Interviewer: The target is a phage portal protein from Bacillota: MDIYLSINNREQVIRLPVVPKEIKIQSDMDNTTFNTITLGDIKLIGLPALKTVSIQSFFPQQEYSFTRDKTYKGWEYVEIIVAWKARREPIRLIITETPINMACTIESFEYGPQDGTGDVYYTLSLSEFKFVQLEQRSV

The starting minibinder has 66 residues: SMSPEKRKRVRELQQKLKKAIARVKRMLEELKNVKGGKREKLQAEILDAQFDVYFMQQELQRMLAQ

Predicted starting complex, target first:
């Protein structure tokens, strides 16, 4: 299983060097609970919320034999993701050997040293991005 | 005002964008009748096409805002 992040249809691609121990898609319903005197609580079924996913891992600053990709090191990965966030454009999340292939926005990116090794630990929070179709007007 | 060279590039991008939007619309209609593994493949292809439309729209907006 590999995790790929990309921008602008693979203008730039990251293969995560260390796959997190687990990765889960959160898919919530925007339901409303209505408290009644006679029936107690009743549920109004809402619409699905945007899917979310949180990636918690590290970027090796040194070479390890277990890394899945060695194109970049530690802070270089951080620089790329920070640059993507600054572009204010959707990115793509692909998880191989699963049907997960979705457009995402970067909600937050937390990063820094943790264990004195020089490796950069991070949490990357992503939310589903839905495209809105806009018709181009003729001139 | 735009130079003749820039105006030509804008027109070319507008034509590409029109074709890309039409492609997305056709694929979305096709998706209504597709199930199983073919549906997942088509959804991935639609996503590629939607990214193309999005970034062409962004490029066009930047060129027109100059």
């Amino acid at each position: 299983m590999d995790i790929y992040l990309s921008i602008n249809n693979r203008e730039q691609v990251i293969r995560l060097p260390v796959v997190p121990k687990e990765i889960k898609i959160q898919s919530d319903m925007d339901n409303t609970t209505f408290n009644t005197i006679t029936l107690g609580d009743i549920k109004l079924i809402g619409l699905p919320a945007l899917k979310t996913v949180s990636i918690q891992s590290f970027f090796p600053q040194q070479e390890y034999s277990f890394t899945r990709d060695k194109t970049y090191k530690g802070w270089e990965y951080v620089e790329i993701i920070v640059a993507w966030k600054a572009r204010r454009e959707p990115i793509r999340l692909i998880i191989t050997e699963t049907p997960i292939n979705m457009a995402c926005t970067i909600e937050s990116f937390e990063y820094g040293p943790q264990d004195g090794t020089g490796d950069v630990y991070y949490t990357l929070s992503l939310s589903e991005f839905k495209f809105v179709q806009l018709e181009q007007r003729s001139v | 005002s735009m130079s003749p060279e820039k105006r030509k590039r804008v027109r070319e991008l507008q034509q590409k964008l029109k074709k890309a939007i039409a492609r997305v619309k056709r694929m979305l209609e096709e998706l209504k009748n597709v199930k199983g593994g073919k549906r997942e493949k088509l959804q991935a292809e639609i996503l590629d096409a939607q990214f193309d439309v999005y970034f062409m729209q962004q490029e066009l907006q930047r060129m027109l805002a100059q």

Where do they meet?

Designer: Mostly along the binder's second helix. Its L47, Q50, F51 and Y54 gather around target F131, while its D48 forms salt bridges with target R10 and R92. All structures and outcomes here are computed, not measured.

Interviewer: What does F51I do?

Designer: It is predicted to bind worse. The phenylalanine lies against target N9, P90, I91, R92, A103 and F131, and with isoleucine no reliable pose emerges. The smaller, branched side chain may fill that space less well.

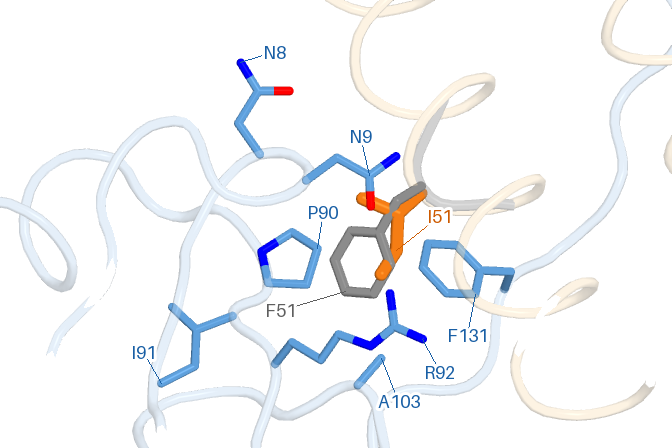
F51I beside target P90, R92 and F131, with the old side chain gray, the new one orange and target residues blue. These views use one predicted model apiece and draw its polar contacts as dashes; the description keeps to bonds found in a majority of the models.

Interviewer: And Q14R/K18R/F55Y?

Designer: This design is predicted to bind more tightly and becomes the baseline. Y55 keeps the ring's packing against target N8 and E89, and adds a hydrogen bond to E89. On the first helix, both arginines lose their predecessors' contact with target Q136. The new hydroxyl is a plausible cause, though it isn't tested alone.

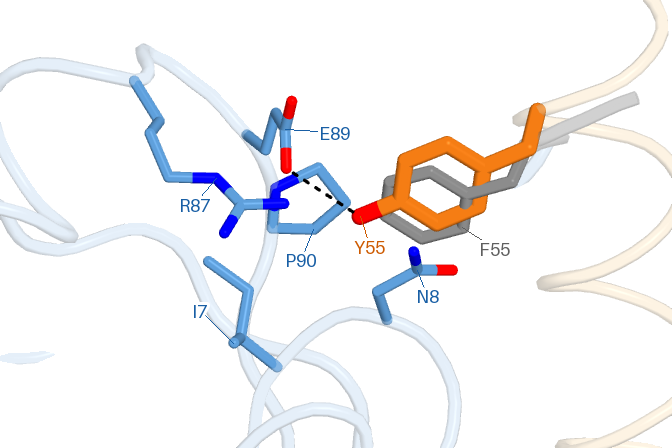
F55Y with target N8 and E89.

Interviewer: What about K25R/E40T/F51H/Y54H?

Designer: Predicted binding is far weaker, with no dependable pose. Both original rings rest on target P90 and F131, a greasy surface that probably suits polar histidine poorly. The other edits may contribute, since binder E40 meets target P99 and binder K25 grazes target E135.

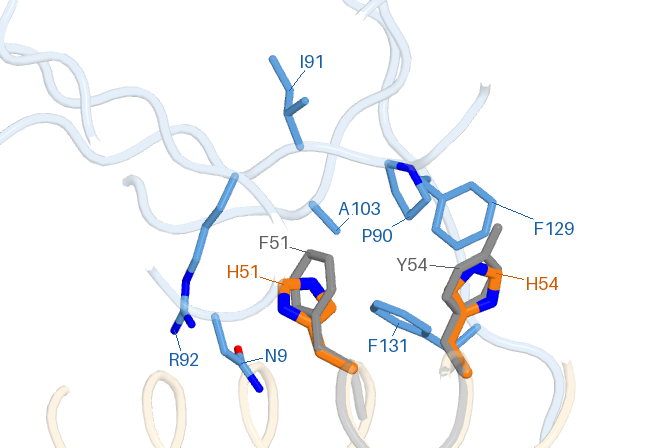
F51H/Y54H near target P90, F129 and F131.

Interviewer: How does A22G fare?

Designer: It is predicted to bind about as well, so the baseline stays. Neither residue makes steady target contact from this first-helix position. Elsewhere, D48 replaces F51 in packing against target N9, and E40 slips off target P99.

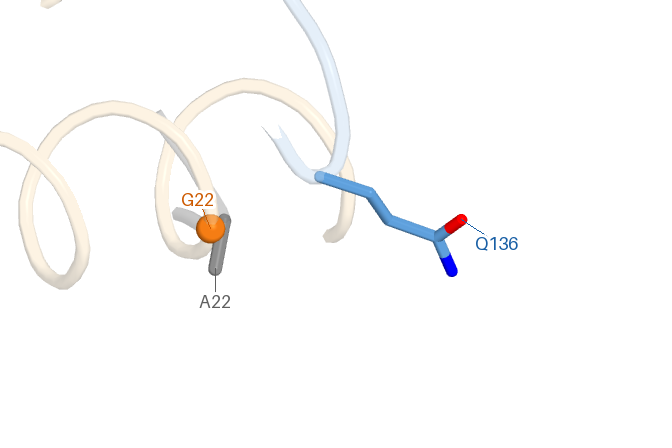
A22G with target Q136.

Interviewer: What happens with A44P/L47I/Y55F?

Designer: The design is predicted to bind more weakly, and its placement is uncertain. Proline may distort the helix where A44's backbone hydrogen-bonds to target R92. Isoleucine reshapes a side chain lying against target R92, N101, M102 and F131, and phenylalanine lacks the hydroxyl for target E89. Any of these could matter.

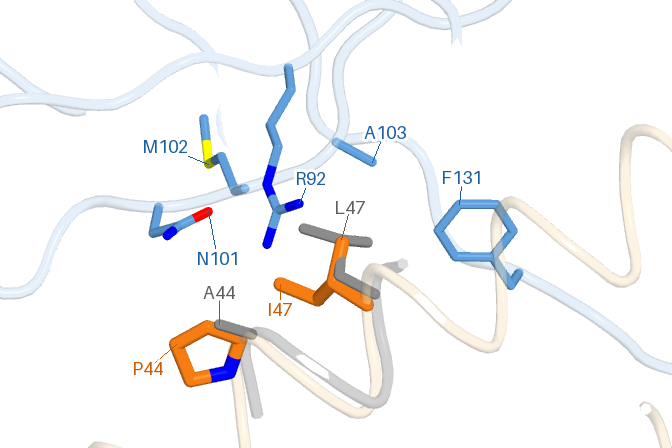
A44P/L47I beside target R92, N101, M102 and F131.

Interviewer: And L47A/Q50L/F51L/Y54S?

Designer: It is predicted to bind far worse and finds no convincing pose. All four original residues touch target F131. Alanine and serine remove much of that nonpolar bulk, which probably undermines the patch.

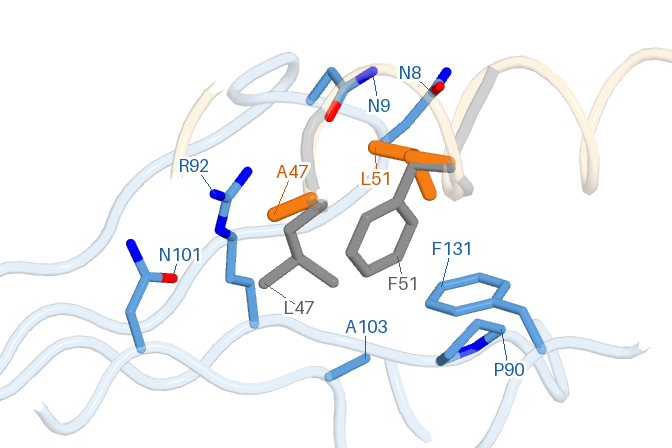
L47A/F51L near target R92, A103 and F131.

Interviewer: What about F51L alone?

Designer: That too is predicted to bind far more weakly, without a settled pose. Leucine is hydrophobic, so greasiness alone seems insufficient. Shape presumably matters in the space among target P90, R92, A103 and F131.

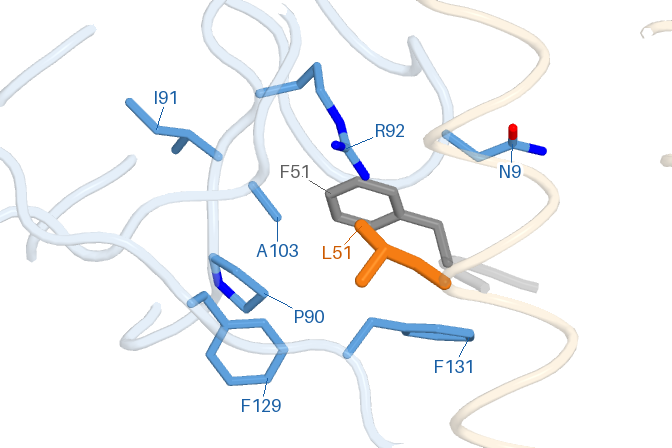
F51L among target P90, R92, A103 and F131.

Interviewer: How about A44V/D48A/Q50L?

Designer: Much worse binding is predicted, with no trustworthy placement. Alanine cannot reproduce D48's salt bridges to target R10 and R92, a likely cost. However, valine also adds bulk near target R92, and leucine alters a contact with target F131.

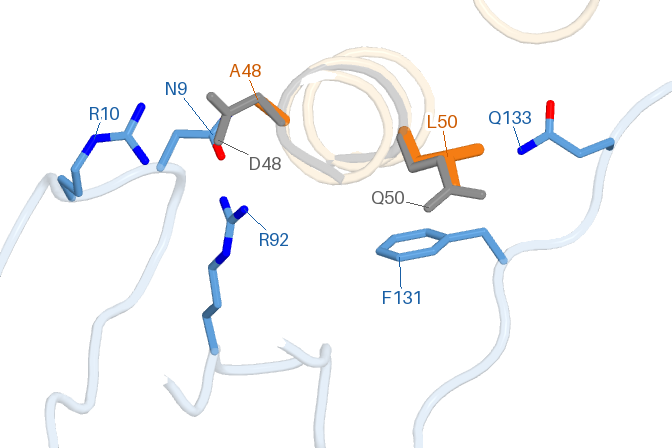
D48A/Q50L with target R10, R92 and F131.

Interviewer: And Q50A/D52Y/Y54R/Q57E?

Designer: This one is predicted to bind far worse, and its pose is unresolved. It replaces the aspartate that hydrogen-bonds to target N9, trims a contact with target F131, and puts a charge where Y54 covers target P90, F129 and F131. Binder Q57 has no stable contact to lose.

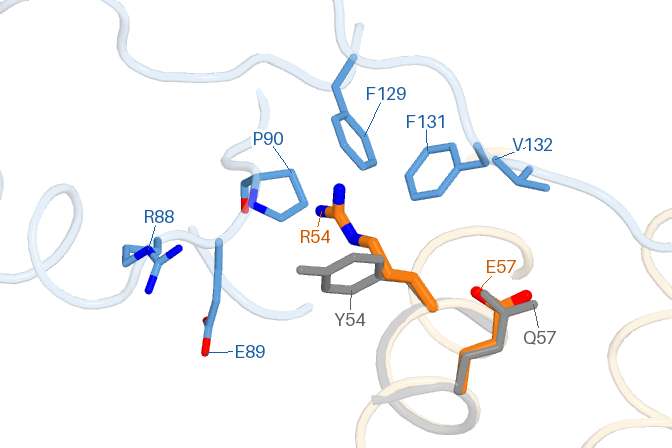
Y54R/Q57E near target P90, F129, F131 and V132.

Interviewer: What does Y55L do?

Designer: Predicted binding weakens sharply, leaving no clear pose. Leucine offers neither the flat ring that lies against target N8 and E89 nor the hydroxyl that bonds to E89. It seems a poor match for these polar loop residues.

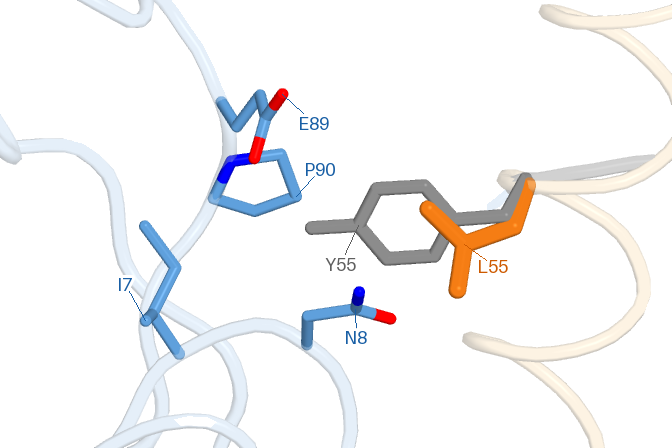
Y55L beside target N8 and E89.

Interviewer: What about I21K/D52A/Y54N?

Designer: It is predicted to bind much more weakly and cannot be placed reliably. Lysine brings charge to a nonpolar contact with target L134, alanine gives up the hydrogen bond to target N9, and asparagine removes the ring over target F129 and F131. Their effects can't be separated.

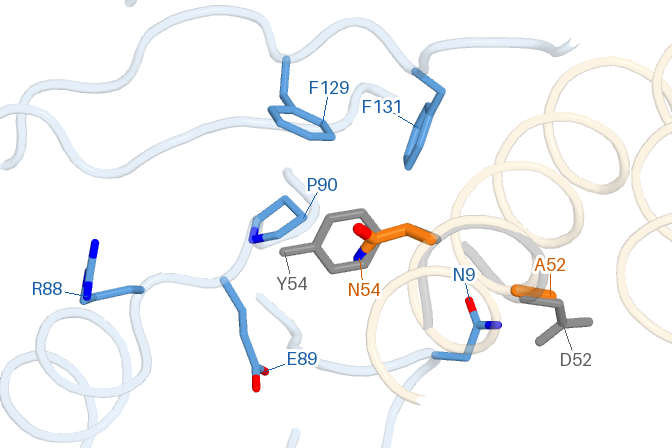
D52A/Y54N with target N9, F129 and F131.

Interviewer: And I21K/A22E/Y55E?

Designer: The design is predicted to bind worse. E55 still touches target N8, but trades the hydrogen bond to target E89 for a nearby like charge, probably a repulsive one. Binder position 21 shifts from target L134 to Q133, while the binder's E22 makes no lasting contact and its E40 leaves target P99.

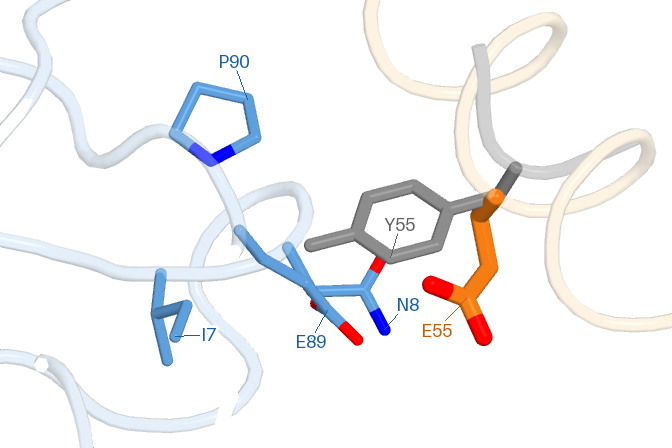
Y55E beside target N8 and E89.

Interviewer: How does Y54W fare?

Designer: It is predicted to bind better and becomes the baseline. Tryptophan keeps the contacts with target P90, F129 and F131 and also reaches E89, so its broader ring seems to cover the patch more fully. Binder E40, D48 and F51 shift as they do with A22G, which suggests those shifts aren't the cause.

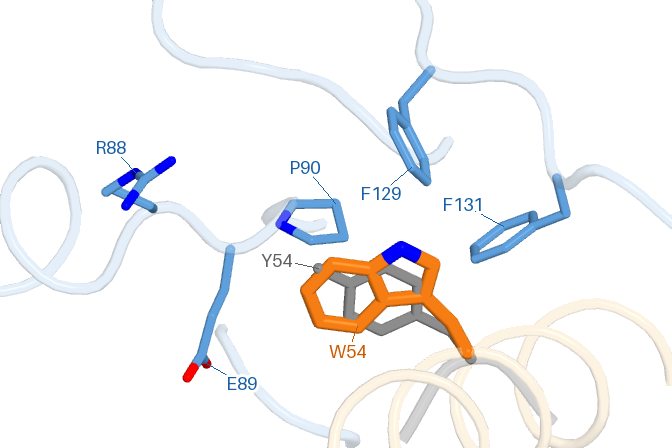
Y54W with target E89, P90, F129 and F131.

Interviewer: What happens with V10I/E12A/F51I/Q58K?

Designer: Tighter binding is predicted, and all four edits carry forward. The contacts don't explain why. Binder positions 10, 12 and 58 have no steady target partner before or after. I51 keeps target F131 and gains N9 but loses P90, R92 and A103, while binder L47 loses target M102 and F131. Since F51I alone sets back the starting design, its effect may depend on its neighbours, or the accompanying edits may outweigh it.

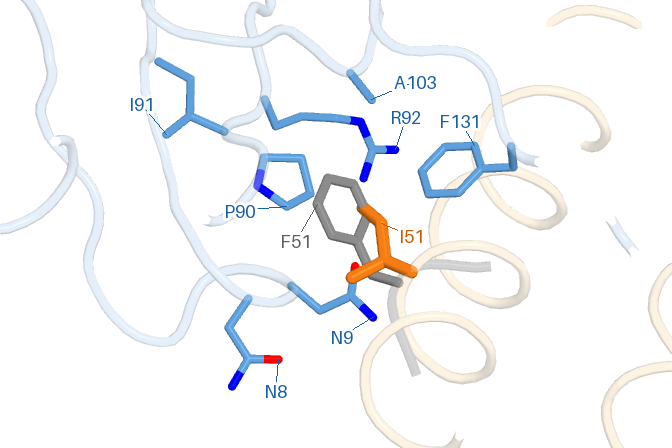
F51I near target N9, P90 and F131.

Interviewer: And Q50L/W54D/Y55D?

Designer: That is predicted to bind far worse, with no credible pose. Both rings become short acids, one facing nonpolar target P90, F129 and F131, the other near target E89. Lost packing and repulsion are likely, though Q50L may contribute.

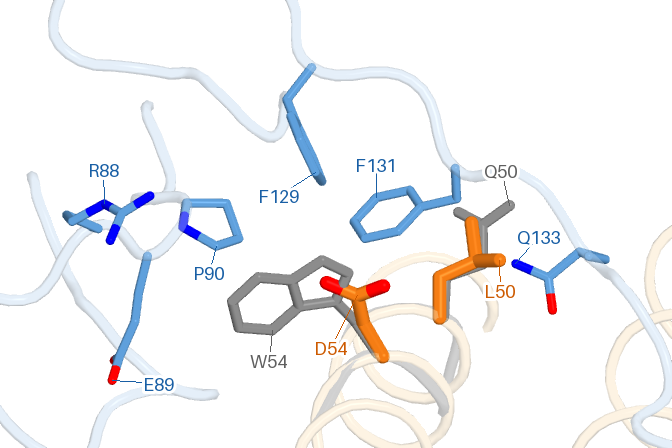
Q50L/W54D with target E89, P90, F129 and F131.

Interviewer: What about L28E/E40L/Q57L?

Designer: It is predicted to bind more tightly and becomes the baseline. L40 packs against target P99, which the glutamate only brushes, plausibly a better nonpolar match. Binder E28 and L57 just graze target Q133 and L134, respectively. The first helix also engages, with R14 and L17 meeting target V139 and R18 meeting target Q136. No single edit can claim the gain.

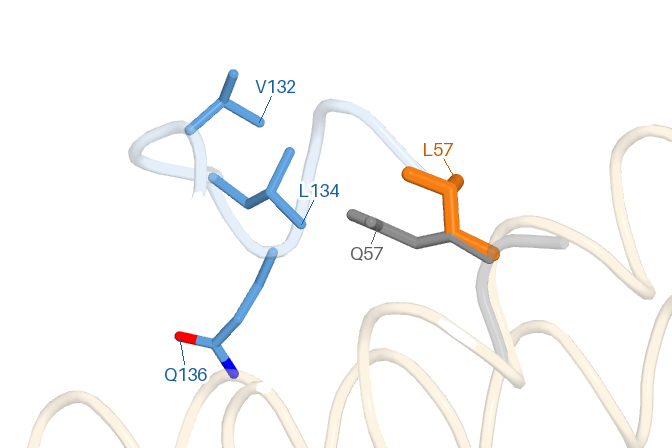
Q57L near target V132, L134 and Q136.

Interviewer: Which design comes out best overall?

Designer: That one, which is predicted to bind far better than the start. It carries V10I/E12A/Q14R/K18R/L28E/E40L/F51I/Y54W/F55Y/Q57L/Q58K and reads: SMSPEKRKRIRALRQKLRKAIARVKRMEEELKNVKGGKRLKLQAEILDAQIDVWYMLKELQRMLAQ

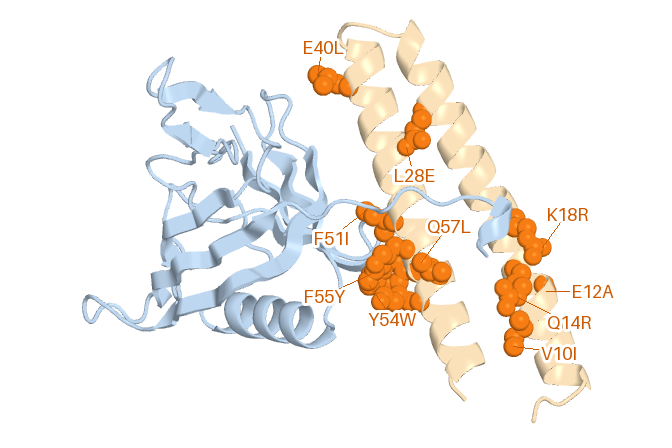
The final complex, with the target pale blue, the binder pale orange and side chains that differ from the start as orange spheres.

Interviewer: So what does this target want from a binder?

Designer: The predictions favor a broad aromatic at binder position 54, over target P90, F129 and F131, and tyrosine at 55, hydrogen-bonded to target E89. Binder L47, Q50 and a hydrophobic residue at 51 complete the packing around target F131. Phenylalanine serves at 51, while isoleucine comes out ahead only alongside other edits.

The favored designs also keep binder D48 for target R10 and R92, D52 for target N9, and A44's backbone bond to target R92, though none is tested alone. The best adds leucine at 40 against target P99 and lays its first helix along target L134 to V139.

The predictions disfavor leucine at 51 or 55, along with combinations that put small or charged residues at 54, place an acid at 55, or remove the acids at 48 or 52.